# Designing a minibinder against a bacterial anti-sigma factor antagonist

Target sequence: MEITVKTVEHVTVFEIVGDIDGKTAPQVLENVKAEAPSGGKVLLDMSQVPYMSSAGLRVLLSIYRYVSGGHGSLVLTGLNEEIKDTMDMTGFLSQFTTCDTVAEGIQALSD

Starting minibinder, 92 residues: GQEVDMEIEKIPSFLIVRMPYSQLKDGMILEVIVRVNGHNKLLTLTIEKLPKGRLKILVTLENLDDPKKPPRSAPMYADELEPEVELVVKVN

The site on the anti-sigma factor antagonist has a polar side, including Asp19, Asp21, Lys23, Tyr51 and Arg58, and a more hydrophobic patch around Met89 and Phe92. The binder meets it mainly with strands 5 to 7 and a connecting loop. Every structure and every effect on binding described here comes from computation, not experiment.

Each variant is made from, and compared with, the best design so far, called the template. Edits always refer to binder residues.

## Gln2Asn/Lys56Arg/Val88Thr

Val88, on strand 7, packs against the target's Phe92. Gln2, in a loop, and Lys56, on strand 5, have no stable contact with the target.

The result is a predicted gain, and this variant becomes the template. Arg56 forms a salt bridge with the target's Glu82, Thr88 keeps the Phe92 contact, and Asn2 stays out of the interface. Arginine's broad charged tip may reach the glutamate more easily than lysine does, though no edit is tested alone.

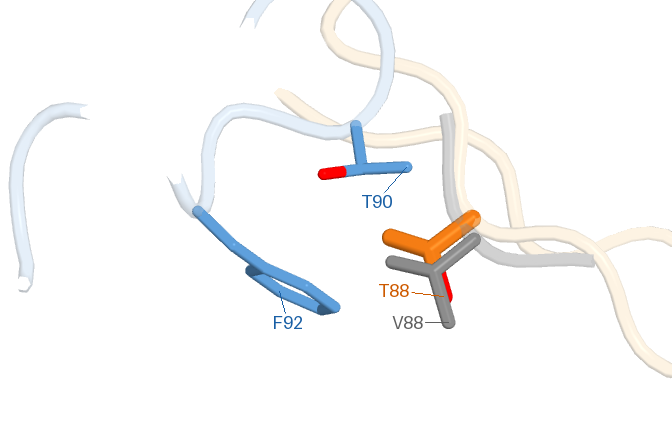
Val88Thr beside the target's Thr90 and Phe92, with the old side chain gray, the new one orange and target residues blue. Throughout, dashed lines are the polar contacts of just the one model drawn; the text goes by what most predictions agree on, which may be fewer bonds.

## Met76Lys/Ala78Ile/Leu87Met

On strand 6, Met76 lies against the target's Met89 and Thr90, while Ala78 grazes the target's Tyr51. Leu87, on strand 7, just brushes the target's Ser54.

Predicted affinity is far lower. The variant cannot be placed reliably on the target, so its contacts are unknown. Putting a lysine charge against Met89 is a plausible cause, but the other edits may contribute.

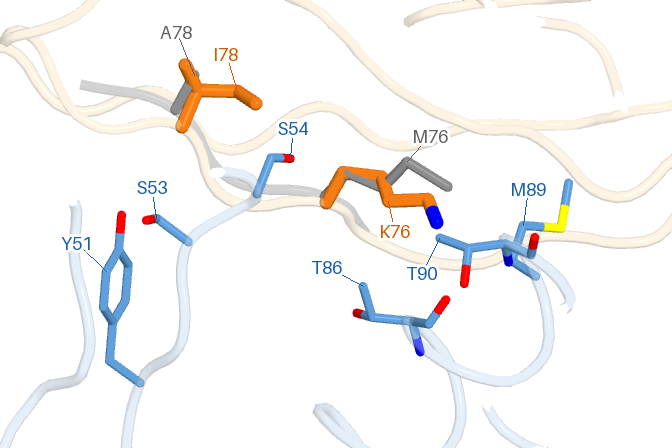
Met76Lys and Ala78Ile overlaid on the template's pose, near the target's Tyr51, Ser54, Met89 and Thr90.

## Arg56Leu/Tyr77Leu/Glu82Met

The binder's Arg56 pairs with the target's Glu82. Tyr77, on strand 6, hydrogen-bonds to that same glutamate, packs against the target's Tyr51 and Ser53, and bonds through its backbone to Ser54. The binder's own Glu82, in a loop, touches the target's Ala55 and pairs with Arg58.

A large predicted loss follows, with no trustworthy model of the complex. These hydrophobic replacements can supply neither the salt bridges nor the tyrosine's side-chain hydrogen bond, which probably leaves target charges without partners.

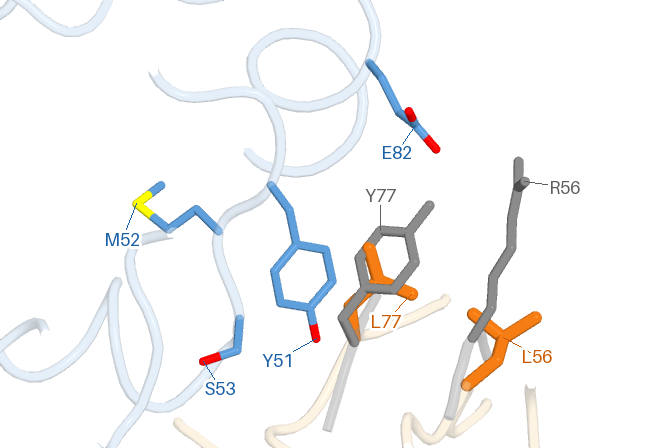
Tyr77Leu and Arg56Leu with the target's Tyr51, Met52, Ser53 and Glu82.

## Leu87Val

Leu87 sits on strand 7 at the rim of the interface, in only glancing contact with the target's Ser54.

Predicted affinity is lower. Val87 makes no lasting target contact, and its neighbors change partners: the binder's Glu82 trades the target's Ala55 for Ser54, Glu86 loses a backbone hydrogen bond to the target's Arg58, and Thr88 leaves Phe92. Leucine may therefore help position the surrounding residues.

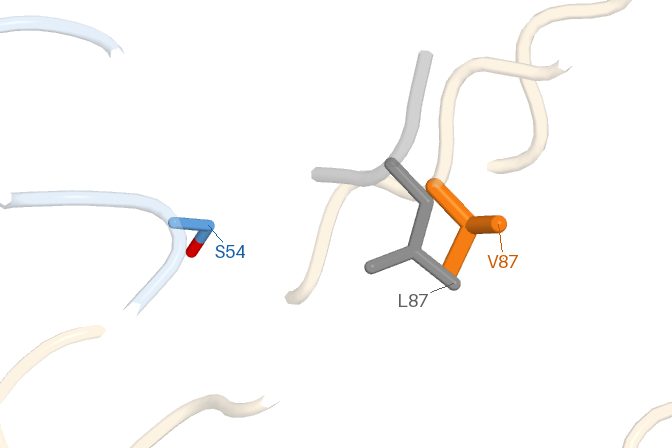
Leu87Val near the target's Ser54.

## Arg72Gln/Glu82Asp

Arg72, on strand 6, rests against the target's Met89. The binder's Glu82 contacts the target's Ala55 and Arg58.

Together the edits give a predicted loss. Asp82 preserves both the packing and the salt bridge, but Gln72 scarcely reaches Met89, and the binder's Tyr77 comes off the target's Ser53. The shorter side chains may fit less closely, though their effects cannot be separated.

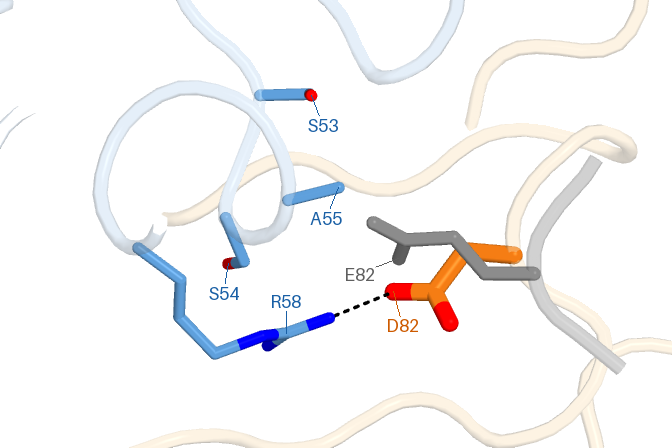
Glu82Asp with the target's Ser53, Ser54, Ala55 and Arg58.

## Leu81Asp

Leu81, in the loop after strand 6, packs against the target's Lys23.

Predicted affinity is higher, and the edit is carried forward. Asp81 keeps the packing and adds a salt bridge to Lys23, while the binder's Asp79 gains a hydrogen bond to the target's Tyr51. An acid probably suits the lysine's charge better than leucine does, although the bridge does not persist in later models.

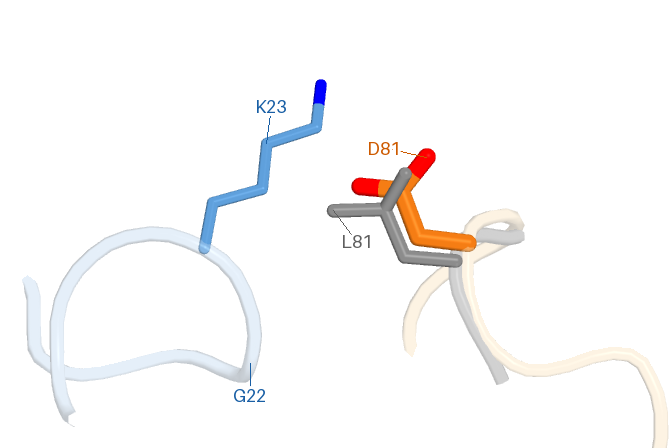
Leu81Asp beside the target's Gly22 and Lys23.

## Ser73Thr

Ser73, on strand 6, makes only marginal contact with the target's Met89.

Predicted affinity is essentially unchanged, so the template stays. Thr73 is just as peripheral, and its extra methyl group seems to find little to pack against. The binder's Arg72 gains a hydrogen bond to the backbone of Met89, without evident benefit.

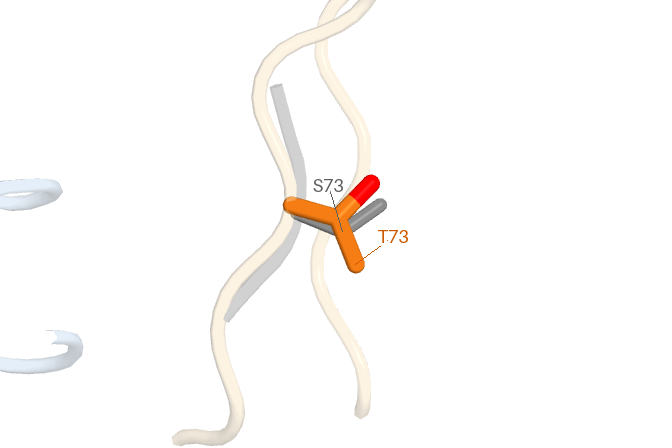
Ser73Thr, with no target residue close enough to be drawn.

## Glu82Pro

The binder's Glu82 lies against the target's Ala55 and forms a salt bridge with Arg58.

This edit brings a predicted loss. Pro82 still touches Ala55 but has no charge to offer Arg58. The missing salt bridge is the simplest explanation, though proline may also constrain the loop.

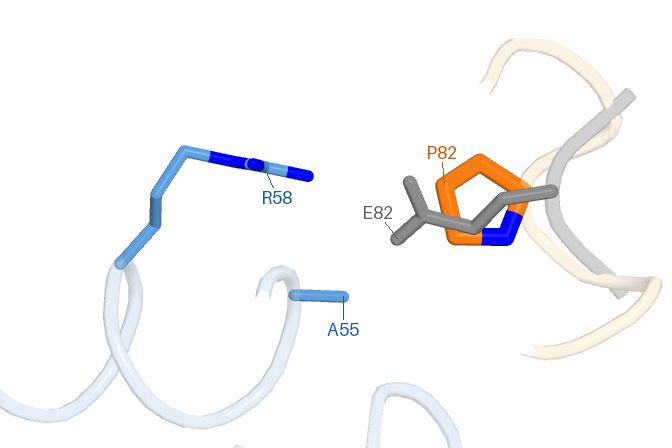
Glu82Pro facing the target's Ala55 and Arg58.

## Phe14His/Leu15Ala

Both positions are on strand 2. Phe14 skims the target's Thr90 and Gly91, and Leu15 has no regular target contact.

The pair yields a predicted gain and joins the template. His14 hydrogen-bonds to the backbone of Thr90, while Ala15 remains clear of the target. Histidine keeps a flat ring and adds polar atoms, which may suit this stretch of backbone. An indirect contribution from Ala15 cannot be excluded.

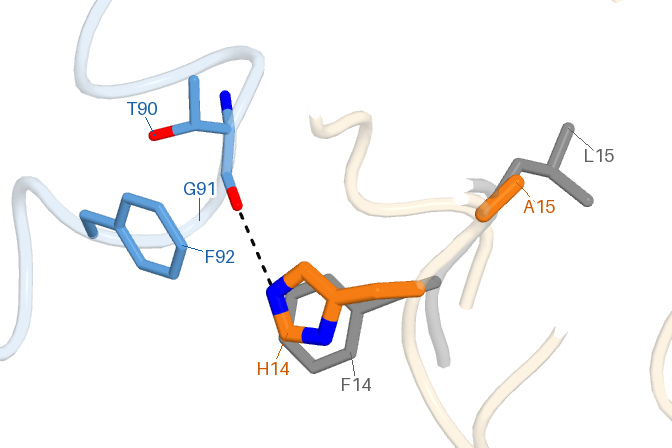
Phe14His and Leu15Ala near the target's Thr90, Gly91 and Phe92.

## Val59Glu/Tyr77Trp

Val59, on strand 5, packs against the target's Met89. Tyr77 contacts the target's Tyr51, Ser53 and Ser54, and hydrogen-bonds to the target's Glu82.

Predicted affinity is much lower. Trp77 retains a backbone bond to Ser54 but loses the Ser53 contact and the hydrogen bond to the glutamate. Glu59 still touches Met89, whereas the binder's Met76 no longer does, and Asp79 loses its bond to the target's Tyr51. Both a larger ring without a hydroxyl and a charge in the hydrophobic patch could be responsible.

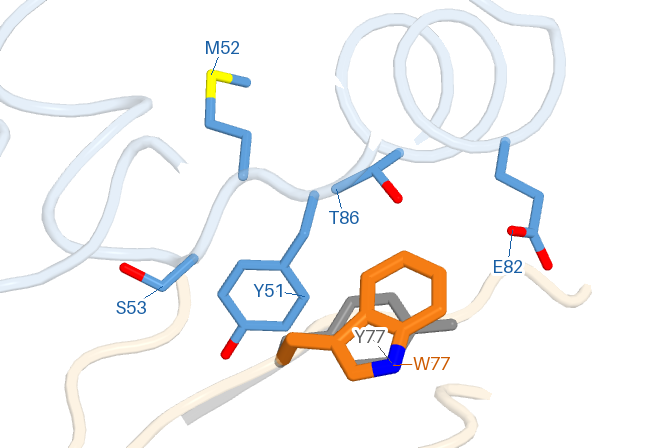
Tyr77Trp among the target's Tyr51, Met52, Ser53, Glu82 and Thr86.

## Ser73Met

Ser73, at the fringe of the target's Met89, is now exchanged for a long hydrophobic residue.

There is no appreciable predicted change, and the edit is not kept. Met73 hardly touches Met89 either. The binder's His14 picks up the target's Phe92, and Arg72 bonds to the Met89 backbone. As with threonine, the side chain at 73 appears to matter little.

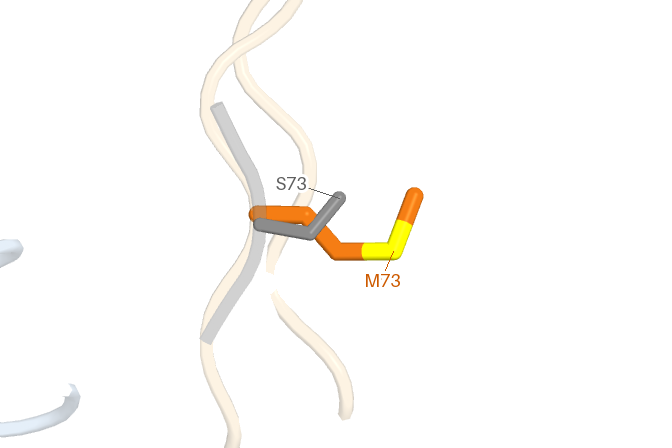
Ser73Met, with no target residue near enough to be shown.

## Glu3Asn/Arg35Tyr/Lys68Ser

Glu3 and Lys68 lie in loops, and Arg35 is on strand 3. None has a consistent contact with the target.

Predicted affinity stays about level, and the template is retained. The replacements also remain off the interface, which probably explains why removing these charges matters so little.

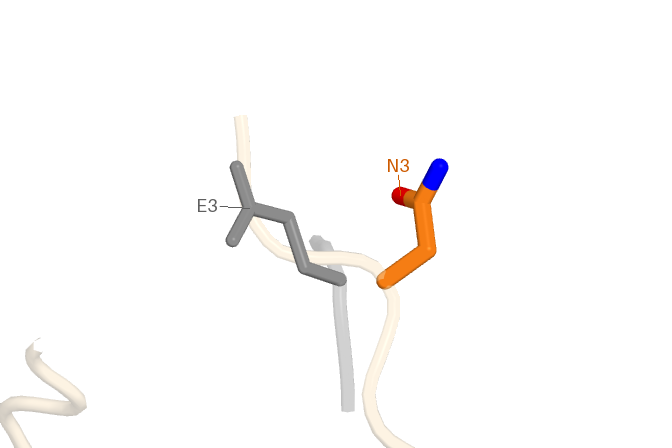
Glu3Asn, too far from the target for any of its residues to be drawn.

## Arg54Tyr/Ala74Arg/Glu86Gln

Arg54, on strand 5, pairs with the target's Asp19 and packs against Tyr51. Ala74, on strand 6, sits against the target's Asp85 and Met89. Glu86, on strand 7, touches the target's Arg58 and bonds to it through the backbone.

The predicted loss is large, despite several new contacts. Arg74 forms salt bridges with the target's Asp85 and Asp88, Tyr54 hydrogen-bonds to Asp19 and Asp21, and Gln86 keeps the Arg58 contacts. However, the Asp19 salt bridge disappears, as does the bond from the binder's Asp79 to Tyr51. Losing the positive charge at 54 may outweigh the additions, but the other edits could share the cost.

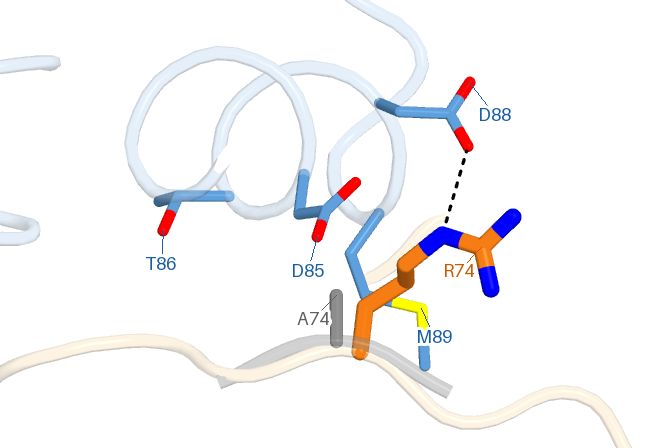
Ala74Arg beside the target's Asp85, Thr86, Asp88 and Met89.

## Asp79Thr

Asp79, on strand 6, hydrogen-bonds to the target's Tyr51 and Ser53, while lying close to the like charge of the target's Asp21.

Predicted affinity is sharply lower. Thr79 makes neither hydrogen bond and only grazes Tyr51. The carboxylate's bonds to the target hydroxyls seem to be worth more than any relief from repulsion.

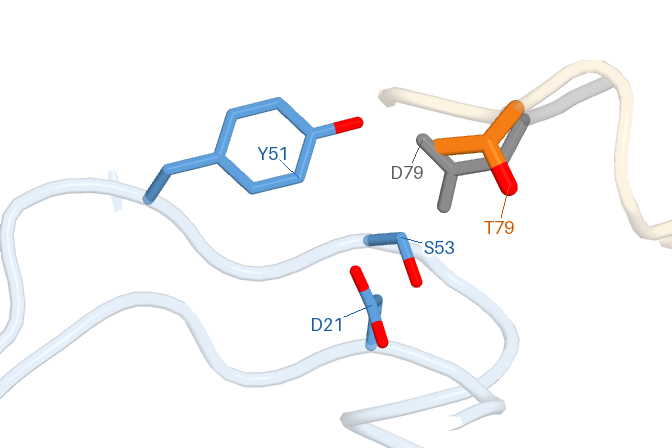
Asp79Thr with the target's Asp21, Tyr51 and Ser53.

## Arg54Gln

Here Arg54, the partner of the target's Asp19 and Tyr51, is edited alone.

The outcome is a large predicted loss. Gln54 still packs against Tyr51, but the salt bridge is gone. The binder's Asp79 also loses its bonds to Tyr51 and Ser53, and Asp81 now sits near the target's negative Asp21. Arginine probably offsets the acids crowded on both sides of the interface, a role that neither glutamine nor tyrosine can fill.

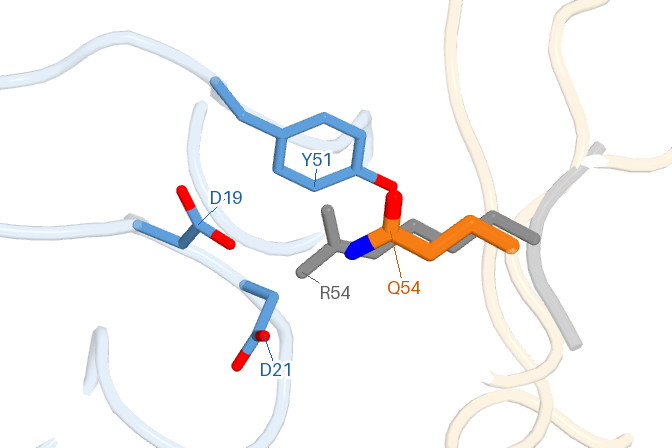
Arg54Gln facing the target's Asp19, Asp21 and Tyr51.

## Leu61Tyr/Asp81Ile

Leu61, on strand 5, lightly touches the target's Met89. Asp81 packs against the target's Lys23.

Predicted affinity is far lower. Tyr61 has no stable target contact, and Ile81 packs against Gly22 and Lys23. The binder's Asp79 gives up the target's Tyr51 and gains a bond to the Gly22 backbone. The result fits the earlier preference for aspartate over leucine at 81, although the bulk of Tyr61 may also disturb the binder.

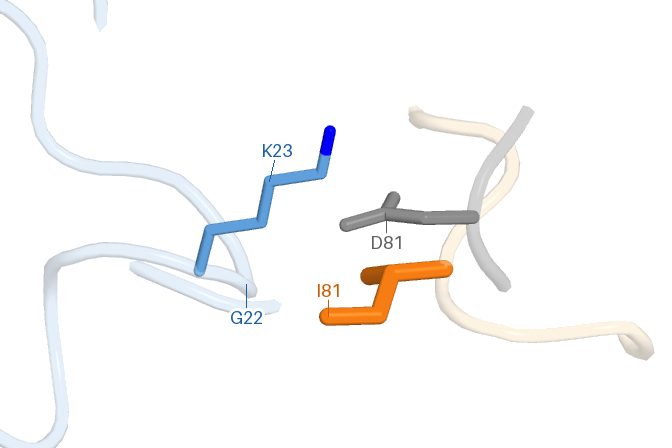
Asp81Ile next to the target's Gly22 and Lys23.

## Leu61Phe/Arg72Met/Ser73Thr

All three residues border the target's Met89. Leu61 and Ser73 only brush it, while Arg72 packs against it and hydrogen-bonds to the backbone of the target's Asp88.

This combination gives a large predicted loss. Met72 keeps the packing but loses the hydrogen bond, Phe61 and Thr73 remain marginal, and the binder's Asp81 lies near the target's Asp21. Since Ser73Thr was neutral alone, the likelier causes are the missing arginine, the ring at 61, or both.

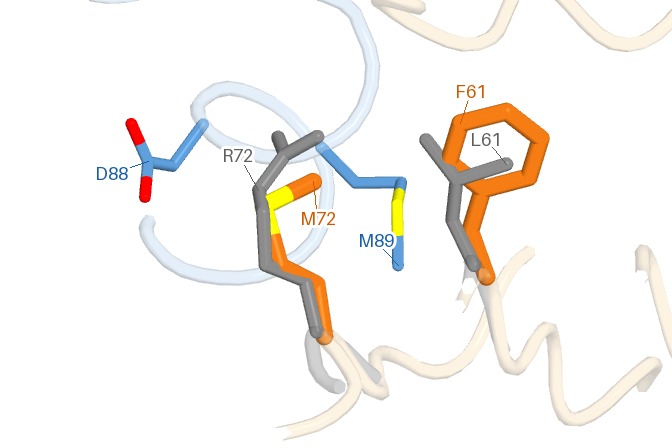
Arg72Met and Leu61Phe near the target's Asp88 and Met89.

## What this target wants from a binder

The best design is the template that carries Gln2Asn/Phe14His/Leu15Ala/Lys56Arg/Leu81Asp/Val88Thr. Its predicted affinity is far higher than that of the starting design, and its interface is modelled with confidence.

Final sequence: GNEVDMEIEKIPSHAIVRMPYSQLKDGMILEVIVRVNGHNKLLTLTIEKLPKGRLRILVTLENLDDPKKPPRSAPMYADEDEPEVELTVKVN

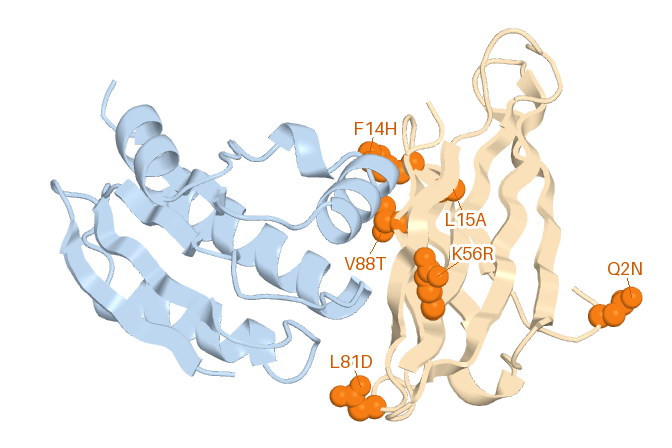
The final complex, with the target pale blue, the binder pale orange and side chains that differ from the start as orange spheres.

On the polar side, the predictions favor specific partners. Single edits support the binder's Arg54 opposite the target's Asp19, Asp79 bonding to Tyr51 and Ser53, Asp81 beside Lys23, and Glu82 opposite Arg58. They also favor leucine over valine at 87. Combined edits suggest, less firmly, keeping Arg56 and Tyr77 against the target's Glu82, and His14 against the target's Thr90 backbone.

Around the target's Met89, the favored design packs uncharged Val59, Ala74, Met76 and Val89 together with the long side chain of Arg72. The binder's Pro75, Tyr77, Glu86 and Lys90 add hydrogen bonds through their backbones. Position 73 tolerates threonine or methionine without predicted benefit.

The predictions argue against replacing the charged partners with neutral residues and, more tentatively, against charges at 59 or 76 and aromatic rings at 61. They also discourage disturbing the bond between the binder's Asp79 and the target's Tyr51: every variant seen to lose it has much lower predicted affinity, even when new contacts form elsewhere.